The target is the transposase IS110-like N-terminal domain-containing protein from Eubacteriales.

Target sequence: MKKVDYLSTLFVGIDIGARQNVVSAINFEQEFSIKMKPVPNTQSGADQLEAMLVDILSNSTFRTVIIGLESTSFYGVHIANFLSASERLMPYKPYVYCLNPKEVANYKDSFNSLDKNDGIDSFVIADFARVGRIHTEPWRGSQYLALQRLTRHRLHIVECLTMRK

Starting minibinder sequence: SEEQRLIDKVIEEVREIVEVIGRWNDRAMLEKLIKPAIEYLKEELGGLSEELQEEVRRRLEEIYEEFQ

Backbone model:
């Protein structure tokens, strides 16, 4: 993970869905700037999220933003590309990370008293970033990664349809 | 049947991908990545009966035509 000053970093967690993404944003002290807010998984929902983040960042002392996504599916490709390439977020060095769902689930289990609802996962993802658990490279925002995921999905489907093993 | 269940799952997964692309109005991804991937998949149906191959091709074409 890129080295940042955690005290001046906004930590964003996005729980990816087919139609809705749920967003939480917290500071180092776990104070919410966005609390479990759904936005559509569409261009207009992405524009809304960008505007919310810019408003938060521009009215604060934050210098950087770290954005975690929990998704290994195609549903997260567009929003990851959008945020990593956002000109409006660029002054805040927007690092986008696609997280392994199993690692996030294991981290969630370390919280003995969390509510079990879909909104809470966005907070868990943001907190995963806040405690420095991200060990992967940033999302590069390339069609190459989208093509790799689609190709892998396609090959699995072909194997299922043609299996005689 | 197990084959029919797998076919239905495959078709549903393709539909979901194309629907997300449609919600984002990402015509470049639809034309340059998704259309070639669907054509490739149609060529890989040889393990199925001829009836099932025709069904899969038809359903894949229907999905793509909806988002033209």
């Amino acid at each position: 993970m890129k080295k940042v000053d955690y005290l001046s970093t906004l930590f964003v967690g996005i729980d990816i869905g087919a139609r809705q993404n749920v967003v939480s944003a917290i500071n180092f002290e776990q104070e919410f700037s966005i609390k479990m807010k759904p936005v559509p998984n569409t261009q207009s929902g992405a524009d809304q999220l960008e505007a919310m983040l810019v408003d938060i960042l521009s009215n604060s002392t934050f210098r950087t933003v770290i954005i975690g996504l929990e998704s290994t599916s195609f549903y997260g490709v567009h929003i990851a590309n959008f945020l990593s390439a956002s000109e409006r977020l660029m002054p805040y060095k927007p690092y986008v990370y696609c997280l392994n769902p199993k690692e996030v689930a294991n981290y969630k289990d370390s919280f003995n008293s969390l509510d079990k609802n879909d909104g809470i996962d966005s907070f868990v993802i943001a907190d995963f970033a806040r405690v420095g658990r991200i060990h992967t490279e940033p999302w590069r925002g390339s069609q190459y990664l989208a093509l790799q995921r689609l190709t892998r999905h396609r090959l699995h489907i072909v194997e299922c349809l043609t299996m005689r093993k | 049947s197990e084959e029919q269940r797998l076919i239905d799952k495959v078709i549903e997964e393709v539909r979901e991908i194309v629907e997300v692309i449609g919600r984002w109005n990402d015509r470049a991804m639809l034309e340059k990545l998704i259309k070639p991937a669907i054509e490739y998949l149609k060529e890989e149906l040889g393990g199925l009966s001829e009836e099932l191959q025709e069904e899969v091709r038809r359903r894949l074409e229907e999905i793509y035509e909806e988002f033209q």

The structures and binding effects described here are computed, and only experiments could confirm them.

The first step puts glutamate in place of the binder's Lys9, a first-helix residue with no steady target contact. For this binder, the mutation is predicted to be binding-neutral. The pose shifts, but Glu9 also stays clear of the target, which probably explains why the charge reversal matters little. The starting design remains the template for further mutations.

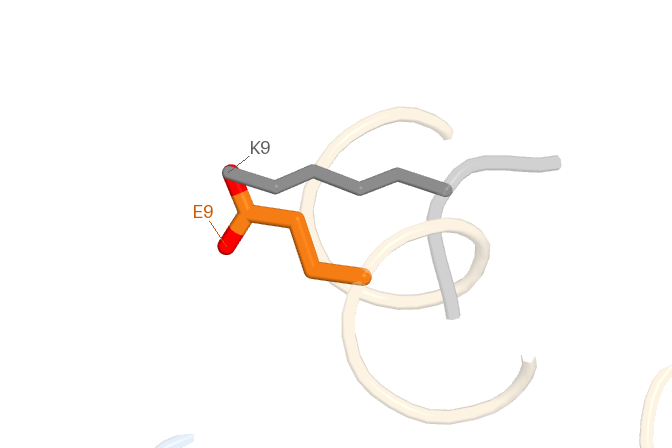
Glutamate in place of Lys9, with the old side chain gray and the new one orange; target residues, blue elsewhere, are too distant to be drawn. Dashes in these pictures mark polar contacts in a single prediction; only those that persist from model to model count as bonds in the text.

Step 2 puts glycine in place of Arg23, which hydrogen-bonds to the backbone of target Ala18 and lies against target Thr42 and the like-charged Arg19. Taken on its own, the mutation appears to favor predicted binding. Gly23 forms a backbone-to-backbone hydrogen bond with target Gln43, while the binder's Glu12 gains a salt bridge to target Arg19. Removing the arginine probably relieves repulsion and lets the backbones approach. This variant becomes the template.

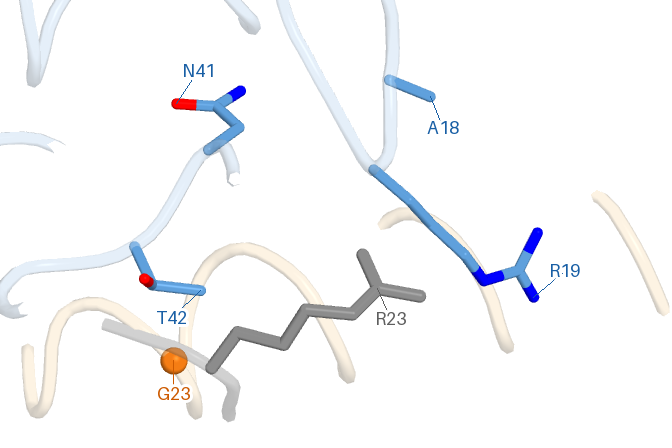
Glycine in place of Arg23, beside target Ala18, Arg19, Asn41 and Thr42.

Step 3 introduces phenylalanine in place of Val20, which touches target Tyr75, and lysine in place of second-helix Glu44, which touches target Val158. The variant's predicted affinity probably rises above the template's. In a shifted pose, Phe20 reaches target Asn41, Phe74, Tyr75 and His78, Lys44 meets target Lys165, and Glu12 loses its salt bridge. A ring plausibly fills this aromatic patch better than valine, although neither mutation is tested alone. Both are carried forward.

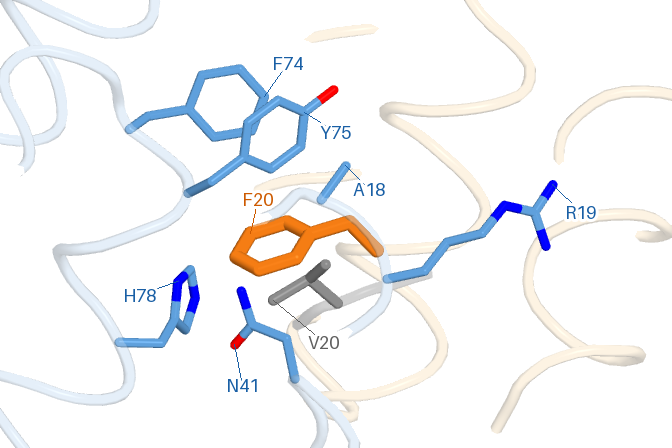
Phenylalanine in place of Val20, among target Asn41, Phe74, Tyr75 and His78.

Step 4 combines isoleucine in place of Glu19, tryptophan in place of Asn25 and tyrosine in place of Met29. Glu19 forms a salt bridge with target Arg19, Asn25 grazes target Gln43, and Met29 rests against target His153. Judged against the template, the variant's predicted hold is far looser. No reliable complex emerges, perhaps because a charge pair is lost while bulky rings crowd the interface. The template stands.

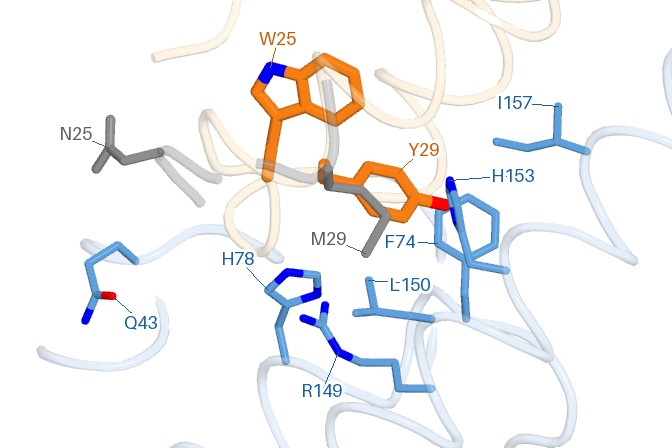
Tyrosine in place of Met29 and tryptophan in place of Asn25, overlaid on the template's pose near target Gln43, His78 and His153.

Step 5 places valine at Glu19, arginine at Asp26 and arginine at Lys44. Besides Glu19's salt bridge, these positions supply a hydrogen bond from loop residue Asp26 to target His78 and Lys44's contact with target Lys165. For this binder, the combination is predicted to hinder binding severely and is dropped. Its placement is uncertain, but losing acidic partners for target Arg19 and His78 is a plausible cause.

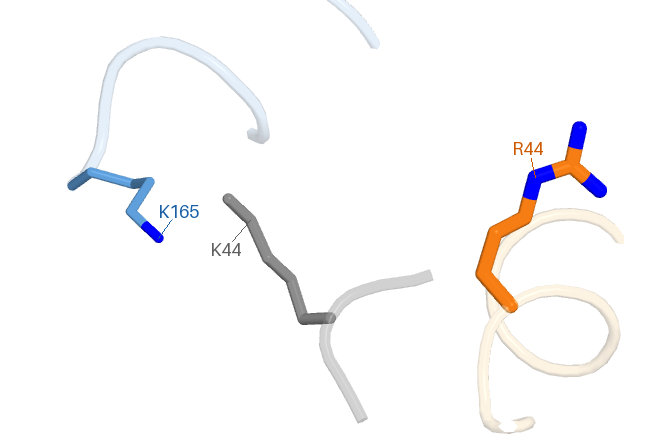
Arginine in place of Lys44, overlaid on the template's pose beside target Lys165.

Step 6 puts histidine in place of Phe20, valine in place of Ile21 and arginine in place of Lys32. Of these, only Phe20, in the target's aromatic patch, makes steady contact. Taken together, the mutations appear to disfavor predicted binding strongly and are discarded. The binder finds no dependable position, possibly because the smaller, more polar histidine fills the patch poorly.

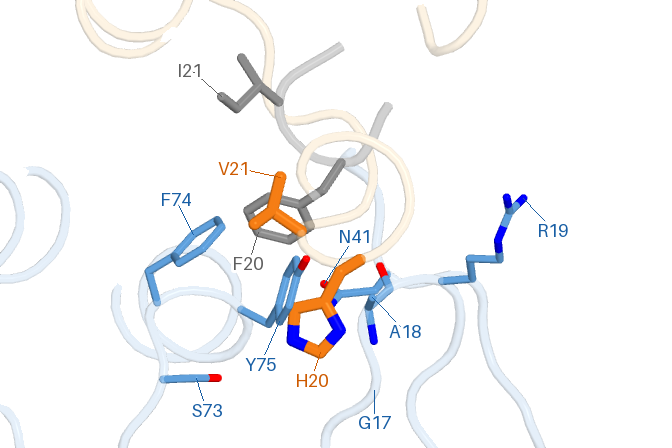
Histidine in place of Phe20 and valine in place of Ile21, overlaid on the template's pose near target Asn41, Phe74 and Tyr75.

Step 7 pairs glutamate in place of Lys9, now brushing target Arg164, with valine in place of Pro36, which brushes target Leu161. The variant's predicted affinity probably sinks far below the template's. No trustworthy pose results, and such marginal contacts do not explain the loss. The template is unchanged.

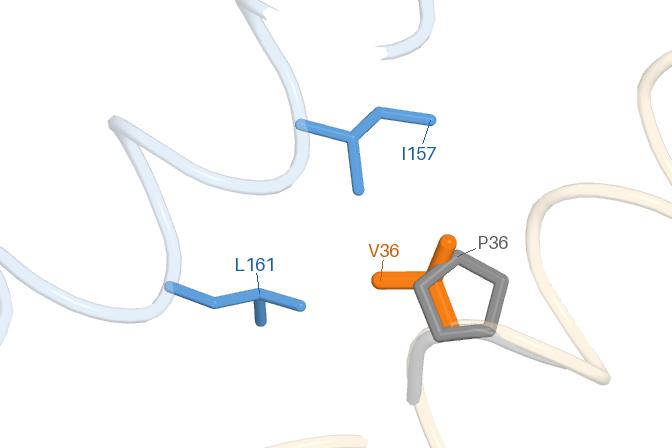
Valine in place of Pro36, overlaid on the template's pose near target Ile157 and Leu161.

Step 8 tests lysine in place of Asp26, the hydrogen-bond partner of target His78. Judged against the template, the variant's modelled hold is much looser, with no well-defined complex. This single mutation suggests that the loop needs a short hydrogen-bond acceptor, and a positive charge may also be unwelcome near target Arg149. Asp26 stays.

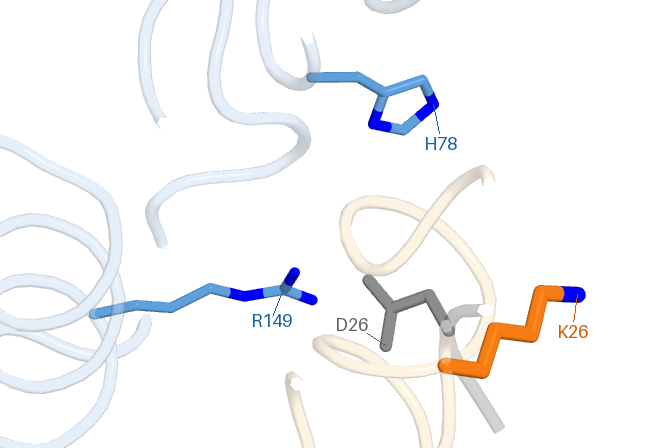
Lysine in place of Asp26, near target His78 and Arg149.

Step 9 introduces tyrosine in place of Trp24 and alanine in place of Tyr40. Trp24 hydrogen-bonds to target Asn41, including its backbone, and nestles among target Thr42, Gln43, Ala46, His78, Ile79 and Phe82, whereas Tyr40 only skims target Leu161 and Lys165. For this binder, the pair is predicted to hinder binding greatly and is rejected. The pose is unresolved, probably because tyrosine cannot match the indole's shape and bonding, though Ala40 may contribute.

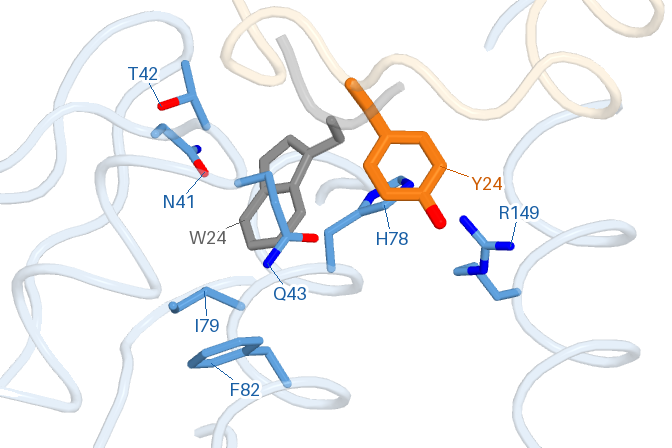
Tyrosine in place of Trp24, overlaid on the template's pose among target Asn41, His78, Ile79 and Phe82.

Step 10 puts glutamine in place of the patch-filling Phe20, glycine in place of Pro36 and leucine in place of Phe67. The latter two lightly touch target Leu161 and Arg19, respectively. As a set, the mutations appear to disfavor predicted binding sharply and are not kept. No convincing complex forms. Glutamine may leave the aromatic patch poorly covered, and glycine may loosen the second helix.

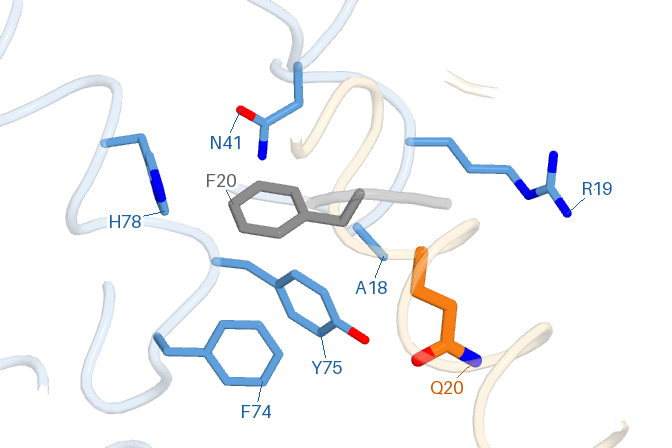
Glutamine in place of Phe20, overlaid on the template's pose near target Phe74, Tyr75 and His78.

Step 11 combines methionine in place of Leu6, glutamate in place of Lys9 and lysine in place of Glu13. Leu6 has no steady target contact, Lys9 grazes target Arg164, and Glu13 forms a salt bridge with that arginine. The variant's predicted affinity probably exceeds the template's. Met6 and Glu9 make no lasting contact, and Lys13 just reaches target Thr162, so the contacts do not explain the gain. This variant becomes the template.

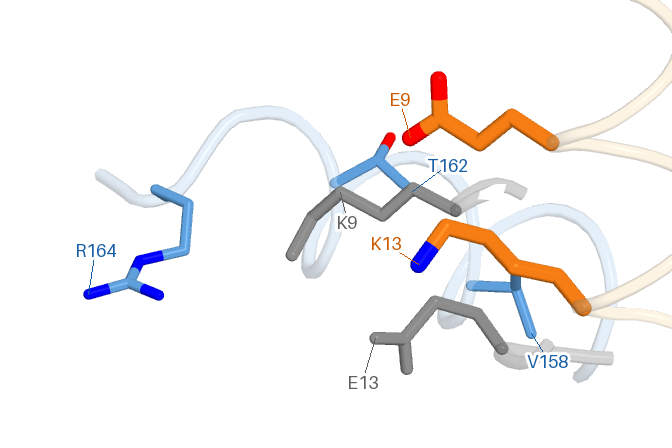
Lysine in place of Glu13 and glutamate in place of Lys9, near target Val158, Thr162 and Arg164.

Step 12 puts glycine in place of Asn25 and glutamine in place of Tyr40, which lightly touch target Gln43 and Thr162, respectively. Judged against the template, the variant's predicted hold is looser. The pose shifts, Gly25 loses contact, and Gln40 settles against target Val158. Contacts gained elsewhere, including Glu12's salt bridge to target Arg19, do not account for the decline, which might reflect a more flexible loop. The template is retained.

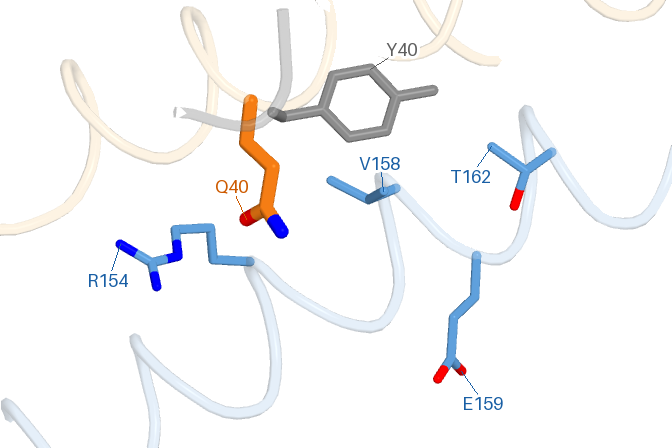
Glutamine in place of Tyr40, near target Arg154, Val158 and Thr162.

Step 13 places phenylalanine at Glu9, threonine at Phe20 and isoleucine at Tyr40. Glu9 makes no steady contact, Phe20 occupies the target's aromatic patch, and Tyr40 skims target Thr162. For this binder, the combination is predicted to hinder binding markedly and is set aside. The binder cannot be placed reliably, and the small, polar threonine is a likely contributor.

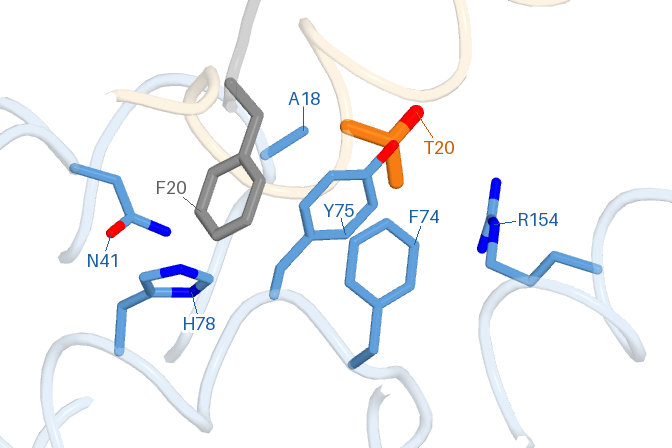
Threonine in place of Phe20, overlaid on the template's pose near target Phe74, Tyr75 and His78.

Step 14 puts arginine in place of both Lys13 and Ile17, and valine in place of Phe20. Lys13 grazes target Thr162, while Ile17 and Phe20 both lean on target Phe74. Taken together, the mutations appear to disfavor predicted binding heavily, and the template stands. No dependable pose is found. Putting a charge beside target Phe74 while removing the neighboring ring probably disrupts the hydrophobic contact.

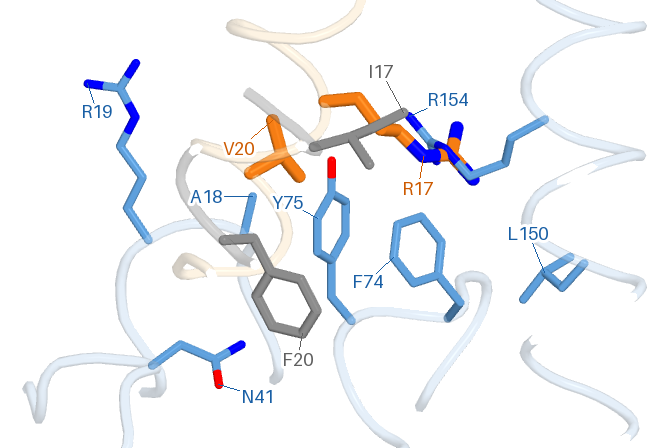
Arginine in place of Ile17 and valine in place of Phe20, overlaid on the template's pose near target Phe74, Tyr75 and Arg154.

Step 15 introduces serine in place of Gly23, isoleucine in place of Tyr40 and histidine in place of Lys44. Gly23 bonds to the backbone of target Gln43, Tyr40 skims target Thr162, and Lys44 now lacks steady contact. The variant's predicted affinity probably falls well below the template's, and it is dropped. Ser23 keeps the backbone bond and touches target Thr42, Ile40 grazes target Arg154 and Val158, and His44 stays free. The pose shifts, separating Glu16 from target Ala18 and Ile17 from target Phe74. Even serine may be too large here, though its effect is not isolated.

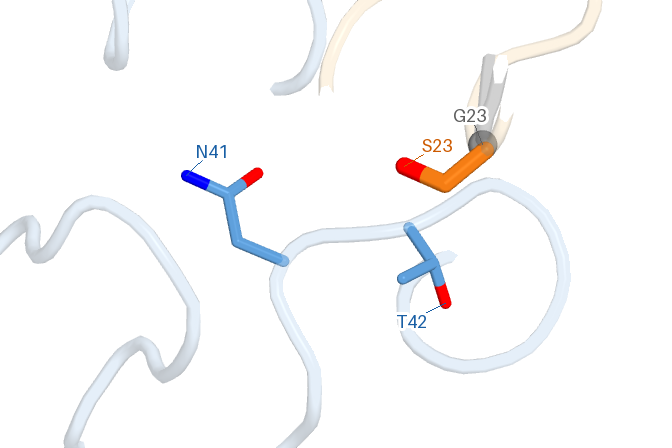
Serine in place of Gly23, beside target Asn41 and Thr42.

Step 16 puts leucine in place of both Lys13 and Trp24, and phenylalanine in place of Tyr40. Lys13 and Tyr40 only brush target Thr162, whereas Trp24 fills the pocket between target Asn41 and Phe82. Judged against the template, the variant's modelled hold is far looser, so it is discarded. The complex is poorly defined, plausibly because leucine neither fills that pocket nor offers a side-chain hydrogen bond.

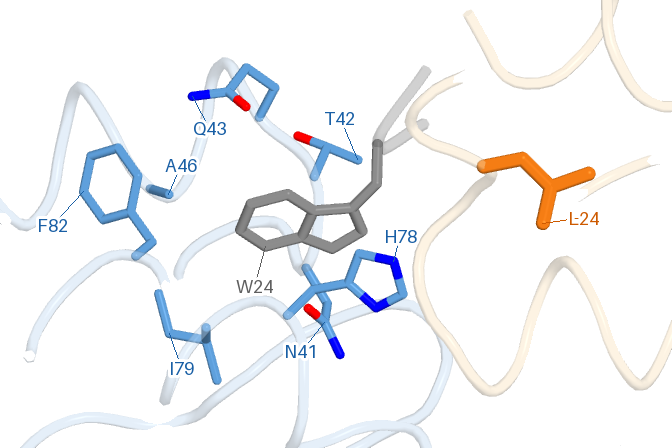
Leucine in place of Trp24, overlaid on the template's pose among target Asn41, Ala46, Ile79 and Phe82.

Step 17 tests valine in place of Gln53, a third-helix residue with no steady target contact. For this binder, the mutation is predicted to hinder binding severely, leaving no reliable pose. Contacts offer no explanation, though β-branched valine suits helices poorly and might disturb the fold. Gln53 stays.

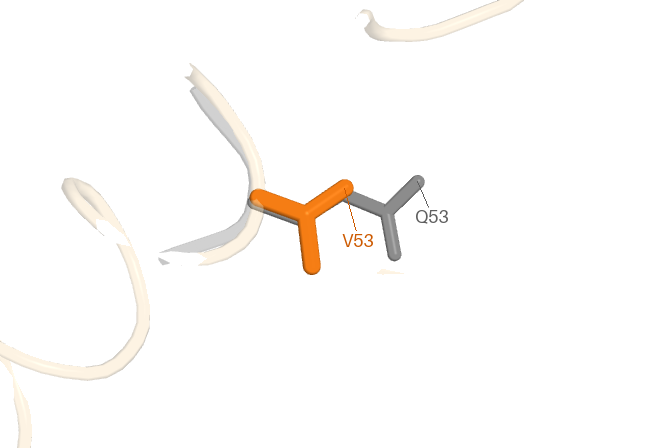
Valine in place of Gln53, overlaid on the template's pose, with no target residue close enough to be drawn.

Step 18 combines alanine in place of Val10, valine in place of Pro36 and glutamine in place of Tyr40. Only Tyr40 touches the target, lightly, at Thr162. Taken together, the mutations appear to favor predicted binding and are adopted. Ala10 and Val36 graze target Ile157, and Gln40 rests on target Val158. In the shifted pose, Val14 gains contact with target Ile157, Glu16 with target Arg19 and Met29 with target Ala146. The helices may seat better, but no mutation can be credited alone, and Val36 and Gln40 each appeared earlier in unfavorable combinations.

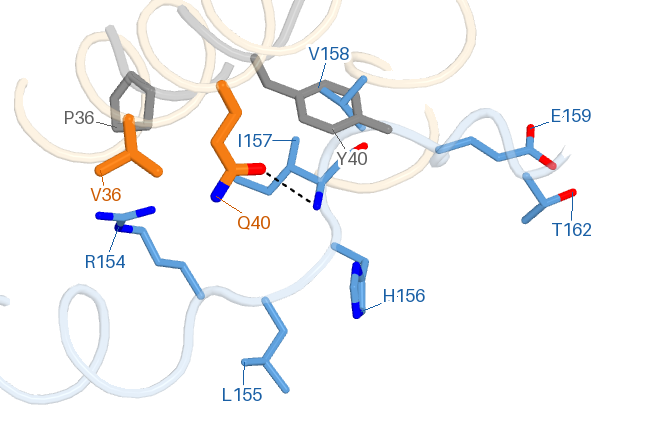
Glutamine in place of Tyr40 and valine in place of Pro36, near target Arg154, Ile157 and Val158.

This variant is the best design overall, with a confidently modelled interface and predicted binding far better than the starting design's.

Final sequence: SEEQRMIDEAIEKVREIVEFIGGWNDRAMLEKLIKVAIEQLKEKLGGLSEELQEEVRRRLEEIYEEFQ

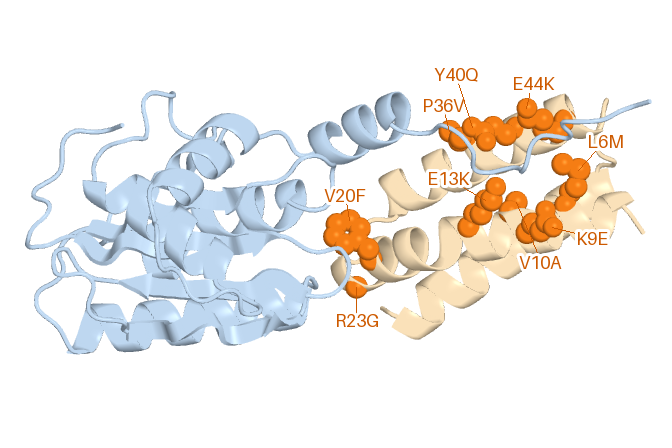
The whole final complex, with the target pale blue, the binder pale orange and side chains that differ from the start shown as orange spheres.

The predictions favor a binder anchored by two aromatic residues: Trp24 in the pocket lined by target Asn41, Ile79 and Phe82, and Phe20 against target Phe74, Tyr75 and His78. Every variant replacing either is predicted to bind far worse, although each carries other mutations too. Between them, glycine is favored at position 23, where the backbone meets target Gln43. Acidic side chains suit binder positions 16 and 19, facing target Arg19, and position 26, facing target His78.

Hydrophobic Ile17, Met29 and Leu33 cover the target surface around Phe74 and Leu150, while Val14, Gln40 and Leu41 extend the interface to target Ile157 and Val158, where the outcome depends on the combination of mutations. The predictions argue against positive charge at binder positions 23 and 26, smaller or more polar replacements for the aromatic anchors, and valine at position 53, even though it lies away from the interface.